Target, an ArsR family transcriptional regulator from Ralstonia syzygii: MPENLRAARLCHDHLAGQLGTDVSARLLERGWIVRHDDAHTAYDVTAAGERAFAVIGIDVTALRGARRRFAYGCMDWSERRPHLAGALGAALAERCLALGWLARQKHSRALTLTDAGVAGLRAWLVSE

Starting nanobody, with residues numbered sequentially along the chain: EVQLVESGGGLVQAGGSLRLSCVASGITIRNIMMAWYRQPPGNERDWVATIFRSVIEYADSVKGRFTVSRDNAKNTLYLQMNSLEPEDTATYYCWDPRHEIWGQGTLVTVSS

In silico complex, binder last:
């Protein structure tokens, strides 16, 4: 797999690659998403997670009412770790693009993490 | 309705300083993510800085020269710009990503 696709890409409509799996791991580490007890791949969002997602304009309550599966771990082929998929994963990818944190590359599924995106993810997801 | 109003721009000589203000109404800026962007003449908007709670991040081109702060009592975001260079000439905007609202902008012109 080309290095730019491994670094960051869309898998269908959600974040994949090194970035997507790192983001997913950090969301779990922060306790914003948690594994659902009755399905080992399904995720739920905690009260802290709902507040955190709202910061970047994601309405978790609305996503729970959507017809598609809410949130789950999708195994990332190149990283061999899960990335966040489902309605929540798609909303996260869409918000990162809309915020200018990520940019599409021409004729590719690869994504560029912009300077604004490094700063935004650090401030939102990494910092206490 | 939510509004952001930038002010404090003007003409300044290279090496000079300016402080920009962004007064918010219709929202409380305490604990939300806010950003400064700038648009040089004839160019796209460039990211300058982001603030969320106590965390502030800067673009490499302004780090060490620009400082973001806020006054929650005045519901105002500030950008202190020191050691200004001609390349800092731009219209400066504050940005509320959650509401996707830009201010009207304030022009900063740095002469050599």
């Amino acid at each position: 797999m080309p290095e730019n696709l491994r670094a960051a890409r869309l898998c269908h409509d959600h974040l994949a690659g090194q970035l997507g799996t790192d983001v997913s791991a950090r969301l779990l580490e922060r306790g914003w998403i948690v594994r659902h007890d009755d399905a080992h791949t399904a995720y739920d969002v905690t009260a802290a997670g709902e507040r955190a997602f709202a910061v970047i304009g994601i309405d978790v309550t609305a996503l729970r009412g959507a017809r598609r599966r809410f949130a789950y771990g999708c195994m990332d082929w190149s990283e061999r770790r899960p990335h966040l998929a489902g309605a929540l994963g798609a909303a996260l990818a869409e918000r990162c693009l809309a915020l200018g944190w990520l940019a599409r590359q021409k004729h590719s599924r690869a994504l560029t993490l912009t300077d604004a995106g490094v700063a935004g993810l650090r401030a939102w997801l990494v910092s206490e | 309705e939510v509004q952001l109003v930038e002010s404090g721009g003007g003409l300044v000589q290279a090496g000079g300083s300016l402080r920009l203000s962004c007064v918010a109404s219709g929202i409380t800026i305490r604990n939300i993510m806010m950003a400064w962007y700038r648009q040089p003449p004839g160019n796209e908007r460039d990211w300058v800085a982001t603030i969320f709670r106590s965390v502030i991040e800067y673009a490499d081109s302004v780090k060490g020269r620009f400082t973001v702060s806020r006054d929650n009592a005045k519901n105002t975001l500030y950008l202190q710009m020191n050691s200004l260079e001609p390349e800092d000439t731009a219209t400066y905007y504050c940005w509320d990503p959650r509401h996707e609202i830009w201010g009207q902008g304030t022009l900063v012109t740095v002469s050599s």

All structures and effects on binding described here are computed, and none has been tested by experiment.

## Step 1: M33->L

The first change is M33->L in the binder's CDR1, where methionine rests against the target's W101 and W124. The binder bearing it is predicted to underperform the starting design, which remains the current lead. The variant has no reliably modeled position on the target, so its contacts cannot be read. Leucine is similarly hydrophobic, but its branched shape may fit these tryptophans less well than a flexible methionine.

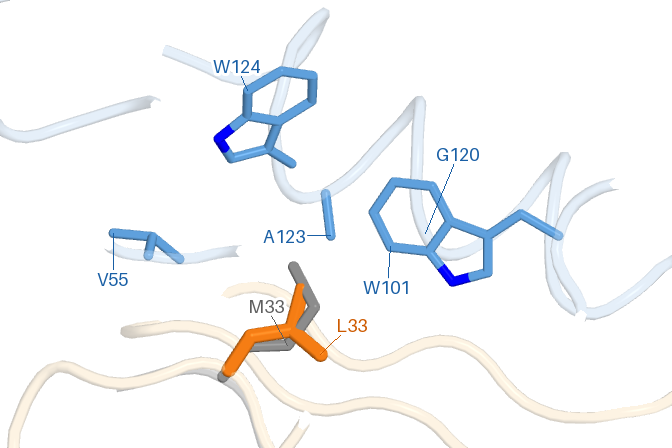
Close-up of M33->L, with the old side chain in gray, the new one in orange, and target residues, including W101 and W124, in blue. Dashes in these pictures mark polar contacts in a single prediction; the description keeps to bonds found in a majority of the models.

## Step 2: P97->K

In CDR3, the binder's P97 touches target L99 and hydrogen bonds through its backbone to target R95. Compared with the current lead, the binder carrying P97->K shows a large predicted loss of affinity. No dependable complex emerges. A long, positive side chain is plausibly a poor neighbor for both a leucine and an arginine.

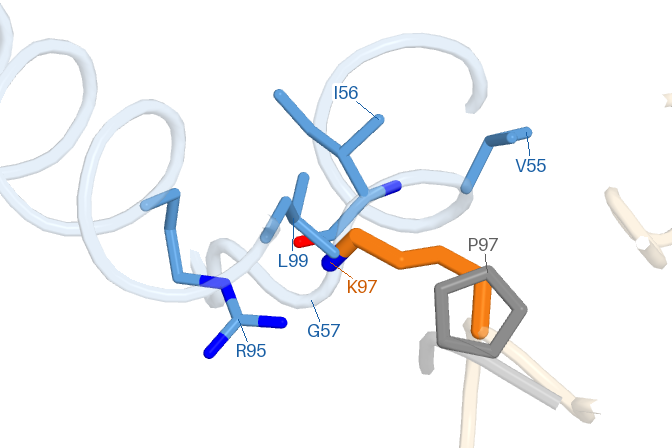
P97->K near target R95 and L99, with the variant laid onto the earlier design's pose.

## Step 3: F52->L and V55->I

This step makes two changes in CDR2, F52->L and V55->I. The binder's F52 lies against target V55, A123 and W124, while the binder's own V55 touches target A123. In silico, the variant's affinity declines relative to the current lead. Its placement is uncertain. Trimming one hydrophobic side chain while enlarging another may upset the fit around target A123, but this step cannot separate the two effects.

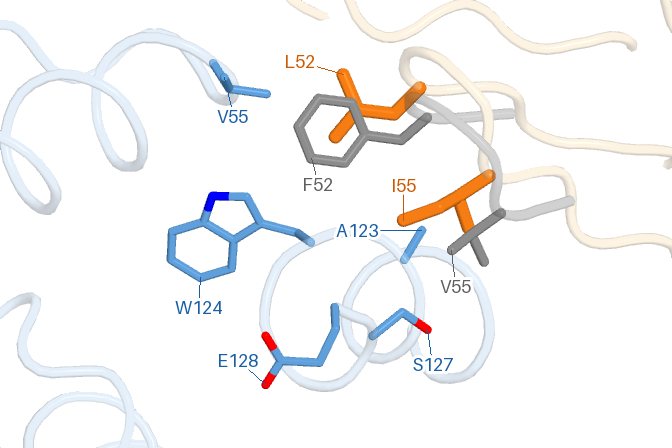
F52->L and V55->I with target V55, A123, W124, S127 and E128.

## Step 4: S54->R and P97->V

Here S54->R in CDR2 accompanies P97->V in CDR3. The binder's S54 has no lasting contact with the target, and P97 meets target R95 and L99. The binder bearing both changes is predicted to engage the target much more tightly than the current lead does, and it becomes the new lead.

R54 also makes no persistent contact. V97 keeps the backbone hydrogen bond to target R95 and the contact with L99, and the binder's W95 now reaches that leucine too. Valine may free the loop from proline's constraint while staying compact and nonpolar, unlike lysine. Neither change is tested alone, however, so the credit belongs to the pair.

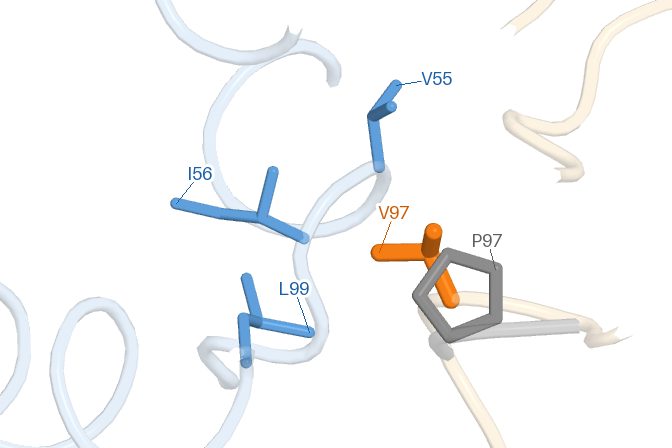
P97->V with target V55, I56 and L99.

## Step 5: W95->E

The change W95->E replaces the binder's CDR3 tryptophan, which leans on target L99. The resulting binder is predicted to underperform the current lead. E95 finds no stable partner on the target, although the binder's R54 gains a salt bridge to target E128. The likely lesson is that an ion pair elsewhere does not repay the loss of hydrophobic cover over L99.

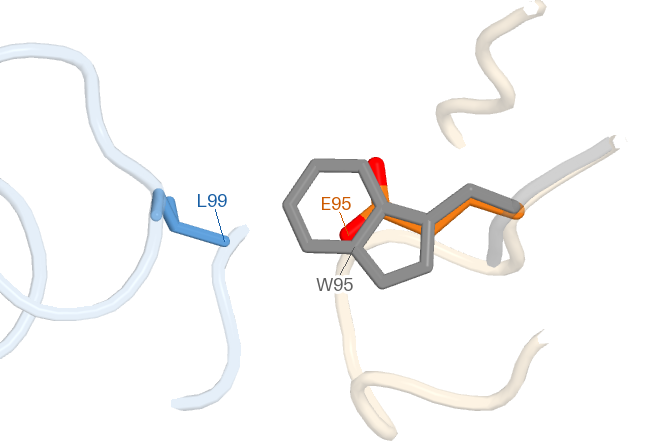
W95->E beside target L99.

## Step 6: M33->V

The change M33->V shortens the CDR1 side chain that meets target W101 and W124. In comparison to the current lead, this binder shows a large loss of computed affinity. The modeling does not settle on a trustworthy complex. Valine probably cannot reach as far as methionine, and together with leucine it suggests that hydrophobicity alone is not enough here.

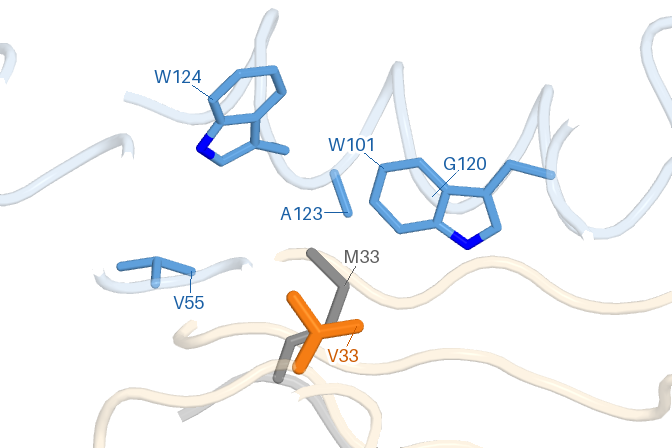
M33->V with target V55, W101, G120, A123 and W124.

## Step 7: R98->W

The binder's R98, in CDR3, lies against target V55. In silico, the affinity of the R98->W variant falls far below that of the current lead. With no credible binding arrangement to inspect, the cause is uncertain. A broad, rigid indole may not fit where a slender arginine can bend, even though the neighboring valine is hydrophobic.

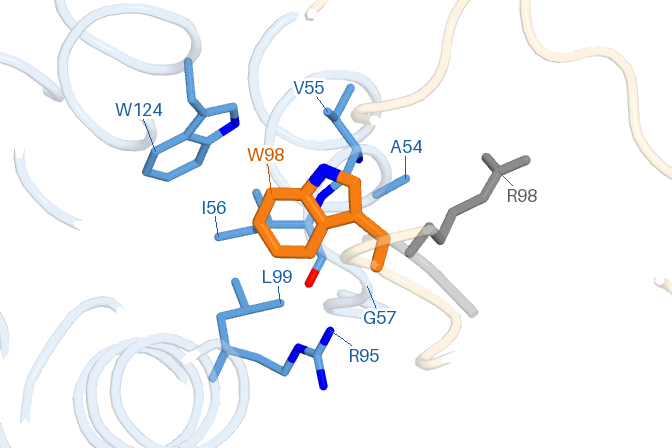
R98->W near target A54, V55 and R95, with the variant laid onto the earlier design's pose.

## Step 8: H99->N

The change H99->N alters a CDR3 residue that has no consistent contact with the target. The binder bearing it is predicted to engage the target more tightly than the current lead does, so N99 is carried forward. The asparagine also stays clear of the target, but the binder's M33 gains a contact with target V55. The effect may be indirect, through the shape of the loop, and the contacts at position 99 do not explain it.

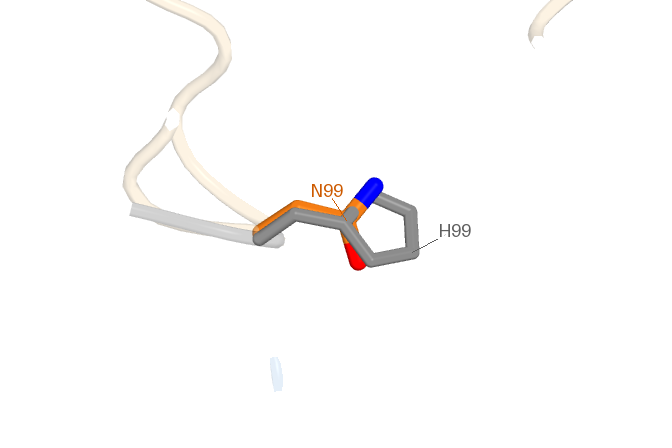
H99->N, with no target residue close enough to be drawn.

## Step 9: V55->N and W95->E

This step combines V55->N with W95->E. In the current lead, the binder's V55 touches target A123 and S127, and its W95 covers target L99. The double variant is predicted to underperform the lead by a wide margin.

N55 still touches target A123 and hydrogen bonds to its backbone, but no longer meets S127. E95 again has no regular partner. The binder also loses V97's backbone hydrogen bond and E100's close packing, both with target R95, which suggests a loosened CDR3. W95->E was unfavorable by itself on an earlier lead, so it probably contributes, while the share due to N55 is unknown.

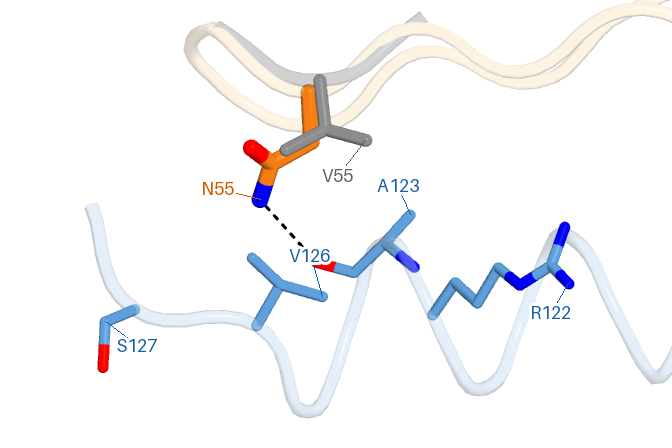
V55->N with target R122, A123, V126 and S127.

## Step 10: M33->L

The change M33->L returns, now in a lead whose methionine touches target V55, W101, A123 and W124. Compared with the current lead, the variant shows a predicted loss of affinity. This time the contacts can be read, and leucine retains only target W101. That supports the idea that methionine's long, unbranched chain spans this hydrophobic patch in a way the branched substitutes cannot.

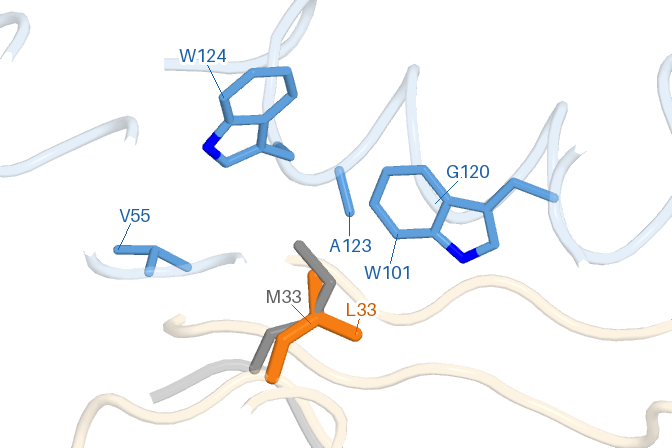
M33->L with target V55, W101, G120, A123 and W124.

## Step 11: E100->W

The binder's E100, in CDR3, lies alongside target R95 and forms a salt bridge with it. In silico, the E100->W variant's affinity declines sharply relative to the current lead. Tryptophan gives up the arginine and settles against target A98 and L99. These new nonpolar contacts apparently cannot replace a well-placed negative charge.

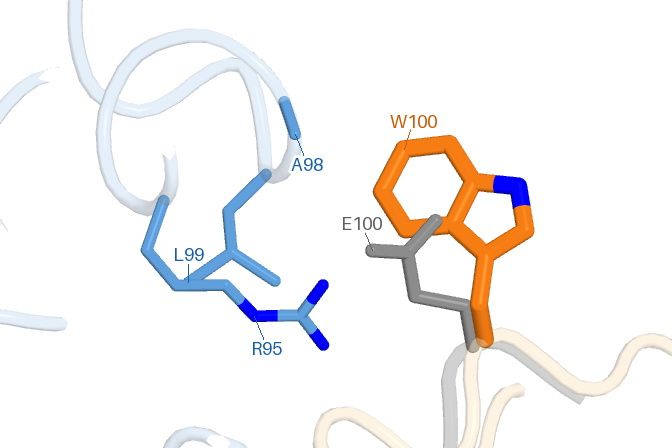
E100->W with target R95, A98 and L99.

## Step 12: F52->Y

The change F52->Y adds a hydroxyl to the CDR2 ring that contacts target V55, A123, W124 and S127. The binder bearing it is predicted to engage the target about as tightly as the current lead does, and F52 stays. Tyrosine keeps the hydrophobic partners, loses S127 and forms no hydrogen bond to the target. The nonpolar contacts seem to be what matters, and either ring supplies them.

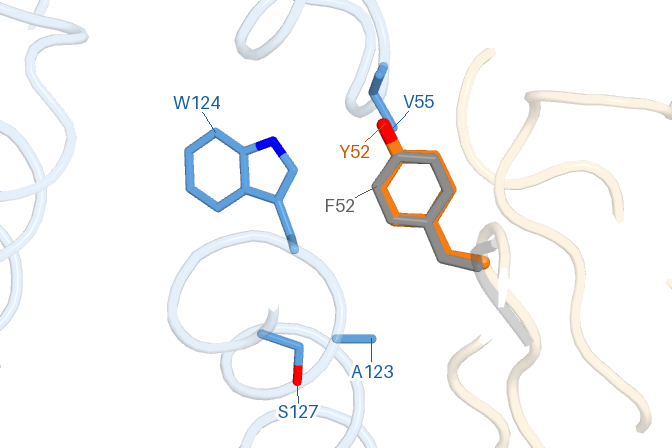
F52->Y with target V55, A123, W124 and S127.

## Step 13: R53->Y and E57->D

Two CDR2 changes come together, R53->Y and E57->D. The binder's R53 rests on target E128 and hydrogen bonds to its backbone, while E57 touches target A119 and forms a salt bridge with R122. The variant is predicted to perform far below the current lead. Its position on the target is unresolved. Aspartate may be too short to reach R122, and tyrosine may not reproduce arginine's hold on E128, but either change or both could be responsible.

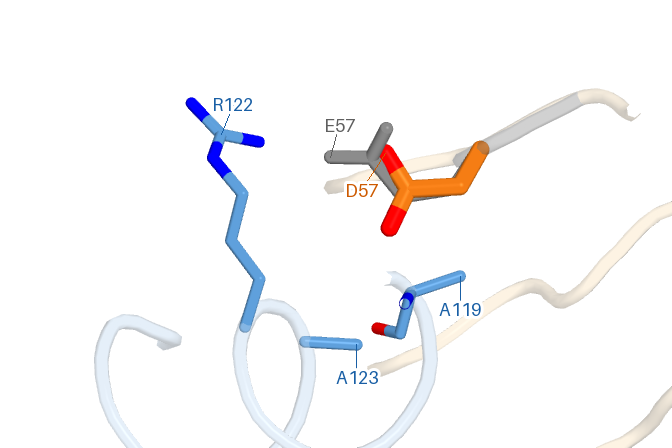
E57->D near target A119, R122 and A123, with the variant laid onto the earlier design's pose.

## Step 14: V55->T

The binder's V55 sits against target A123 and S127. In comparison to the current lead, the binder carrying V55->T shows essentially no change in predicted affinity, and valine is retained. Threonine has nearly the same shape, keeps both contacts and adds a hydrogen bond to target S127. That bond may only offset the cost of taking a hydroxyl out of water.

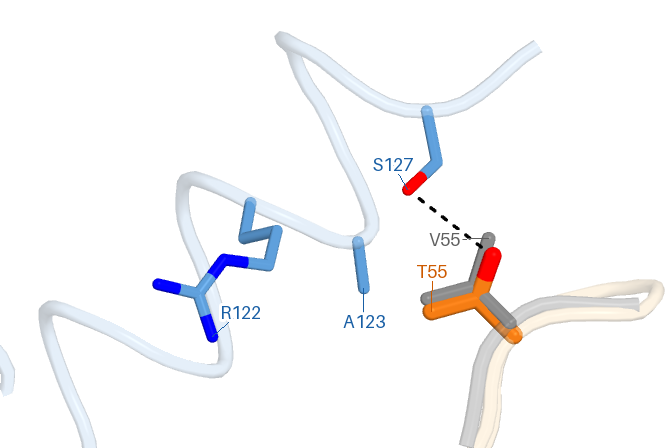
V55->T with target R122, A123 and S127.

## Step 15: F52->L

Now F52->L is made alone, replacing the ring that meets target V55, A123, W124 and S127. In silico, the variant's affinity is on par with the current lead, which is kept. Leucine holds only target V55 and A123, and the binder's M33 loses its contact with target V55. An aromatic ring therefore seems dispensable here. The decline in step 3 may reflect V55->I, the combination, or the different lead used then.

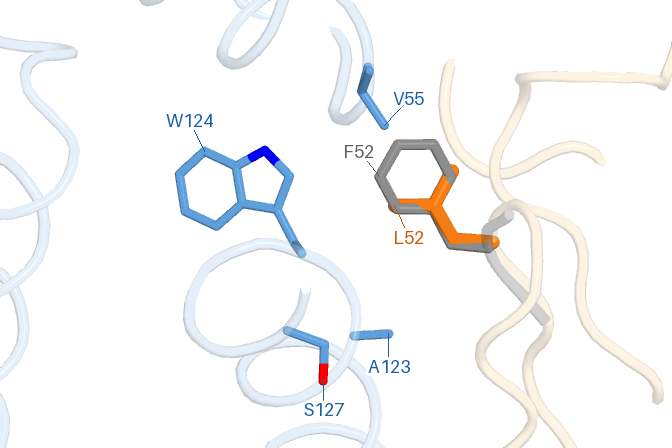
F52->L with target V55, A123, W124 and S127.

## Step 16: R98->K

The change R98->K keeps the positive charge of a CDR3 residue that now touches target A54. The binder bearing it is predicted to outperform the current lead and takes its place. K98 drops the A54 contact and hydrogen bonds through its backbone to target R95. Since that bond does not use the side chain, the slimmer lysine probably helps by letting the loop settle, which also fits the poor result with bulky tryptophan.

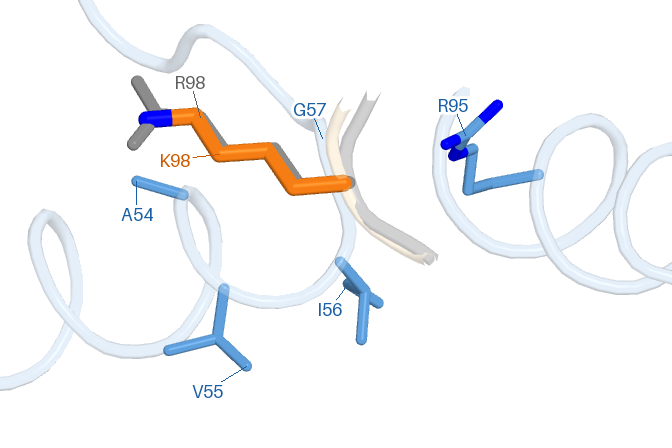
R98->K with target A54, V55, I56, G57 and R95.

## What the predictions favor

The best design overall carries S54->R, P97->V, R98->K and H99->N. Its interface is modeled with confidence, and it is predicted to bind far better than the starting nanobody.

Final sequence: EVQLVESGGGLVQAGGSLRLSCVASGITIRNIMMAWYRQPPGNERDWVATIFRRVIEYADSVKGRFTVSRDNAKNTLYLQMNSLEPEDTATYYCWDVKNEIWGQGTLVTVSS

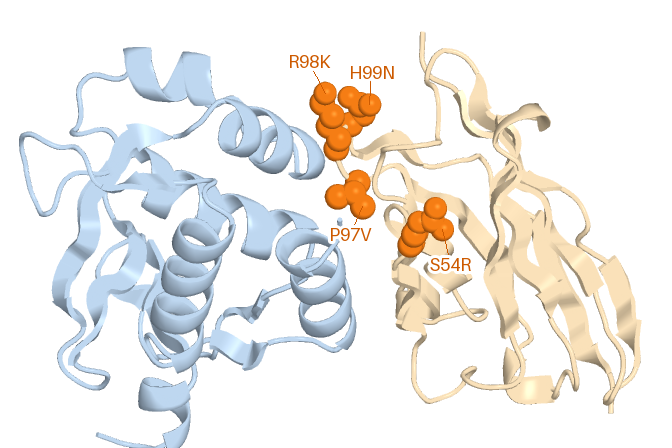
The whole final complex, with the target in pale blue, the binder in pale orange, and the side chains that differ from the start as orange spheres.

On the hydrophobic patch formed by target V55, W101, A123 and W124, the predictions favor methionine at binder position 33 over branched leucine or valine. Binder position 52 is more tolerant, accepting phenylalanine, tyrosine or, in the later lead, leucine. Position 55 suits a small valine or threonine. The binder's framework W47 contacts target D115, A116 and A119, but its importance is untested.

Around target R95 and L99, the predictions favor a CDR3 with tryptophan at 95, compact valine at 97 (introduced together with R54), slender lysine at 98 and glutamate at 100 for the salt bridge. Asparagine is preferred to histidine at 99, despite making no direct contact. In CDR2, R53 and E57 engage target E128 and R122 and are best kept, although the evidence covers only their joint replacement.

The changes to avoid are glutamate at binder position 95, lysine at 97, and tryptophan at 98 or 100. An added hydrogen bond or salt bridge does not guarantee a predicted gain, particularly when it comes at the cost of existing hydrophobic contact.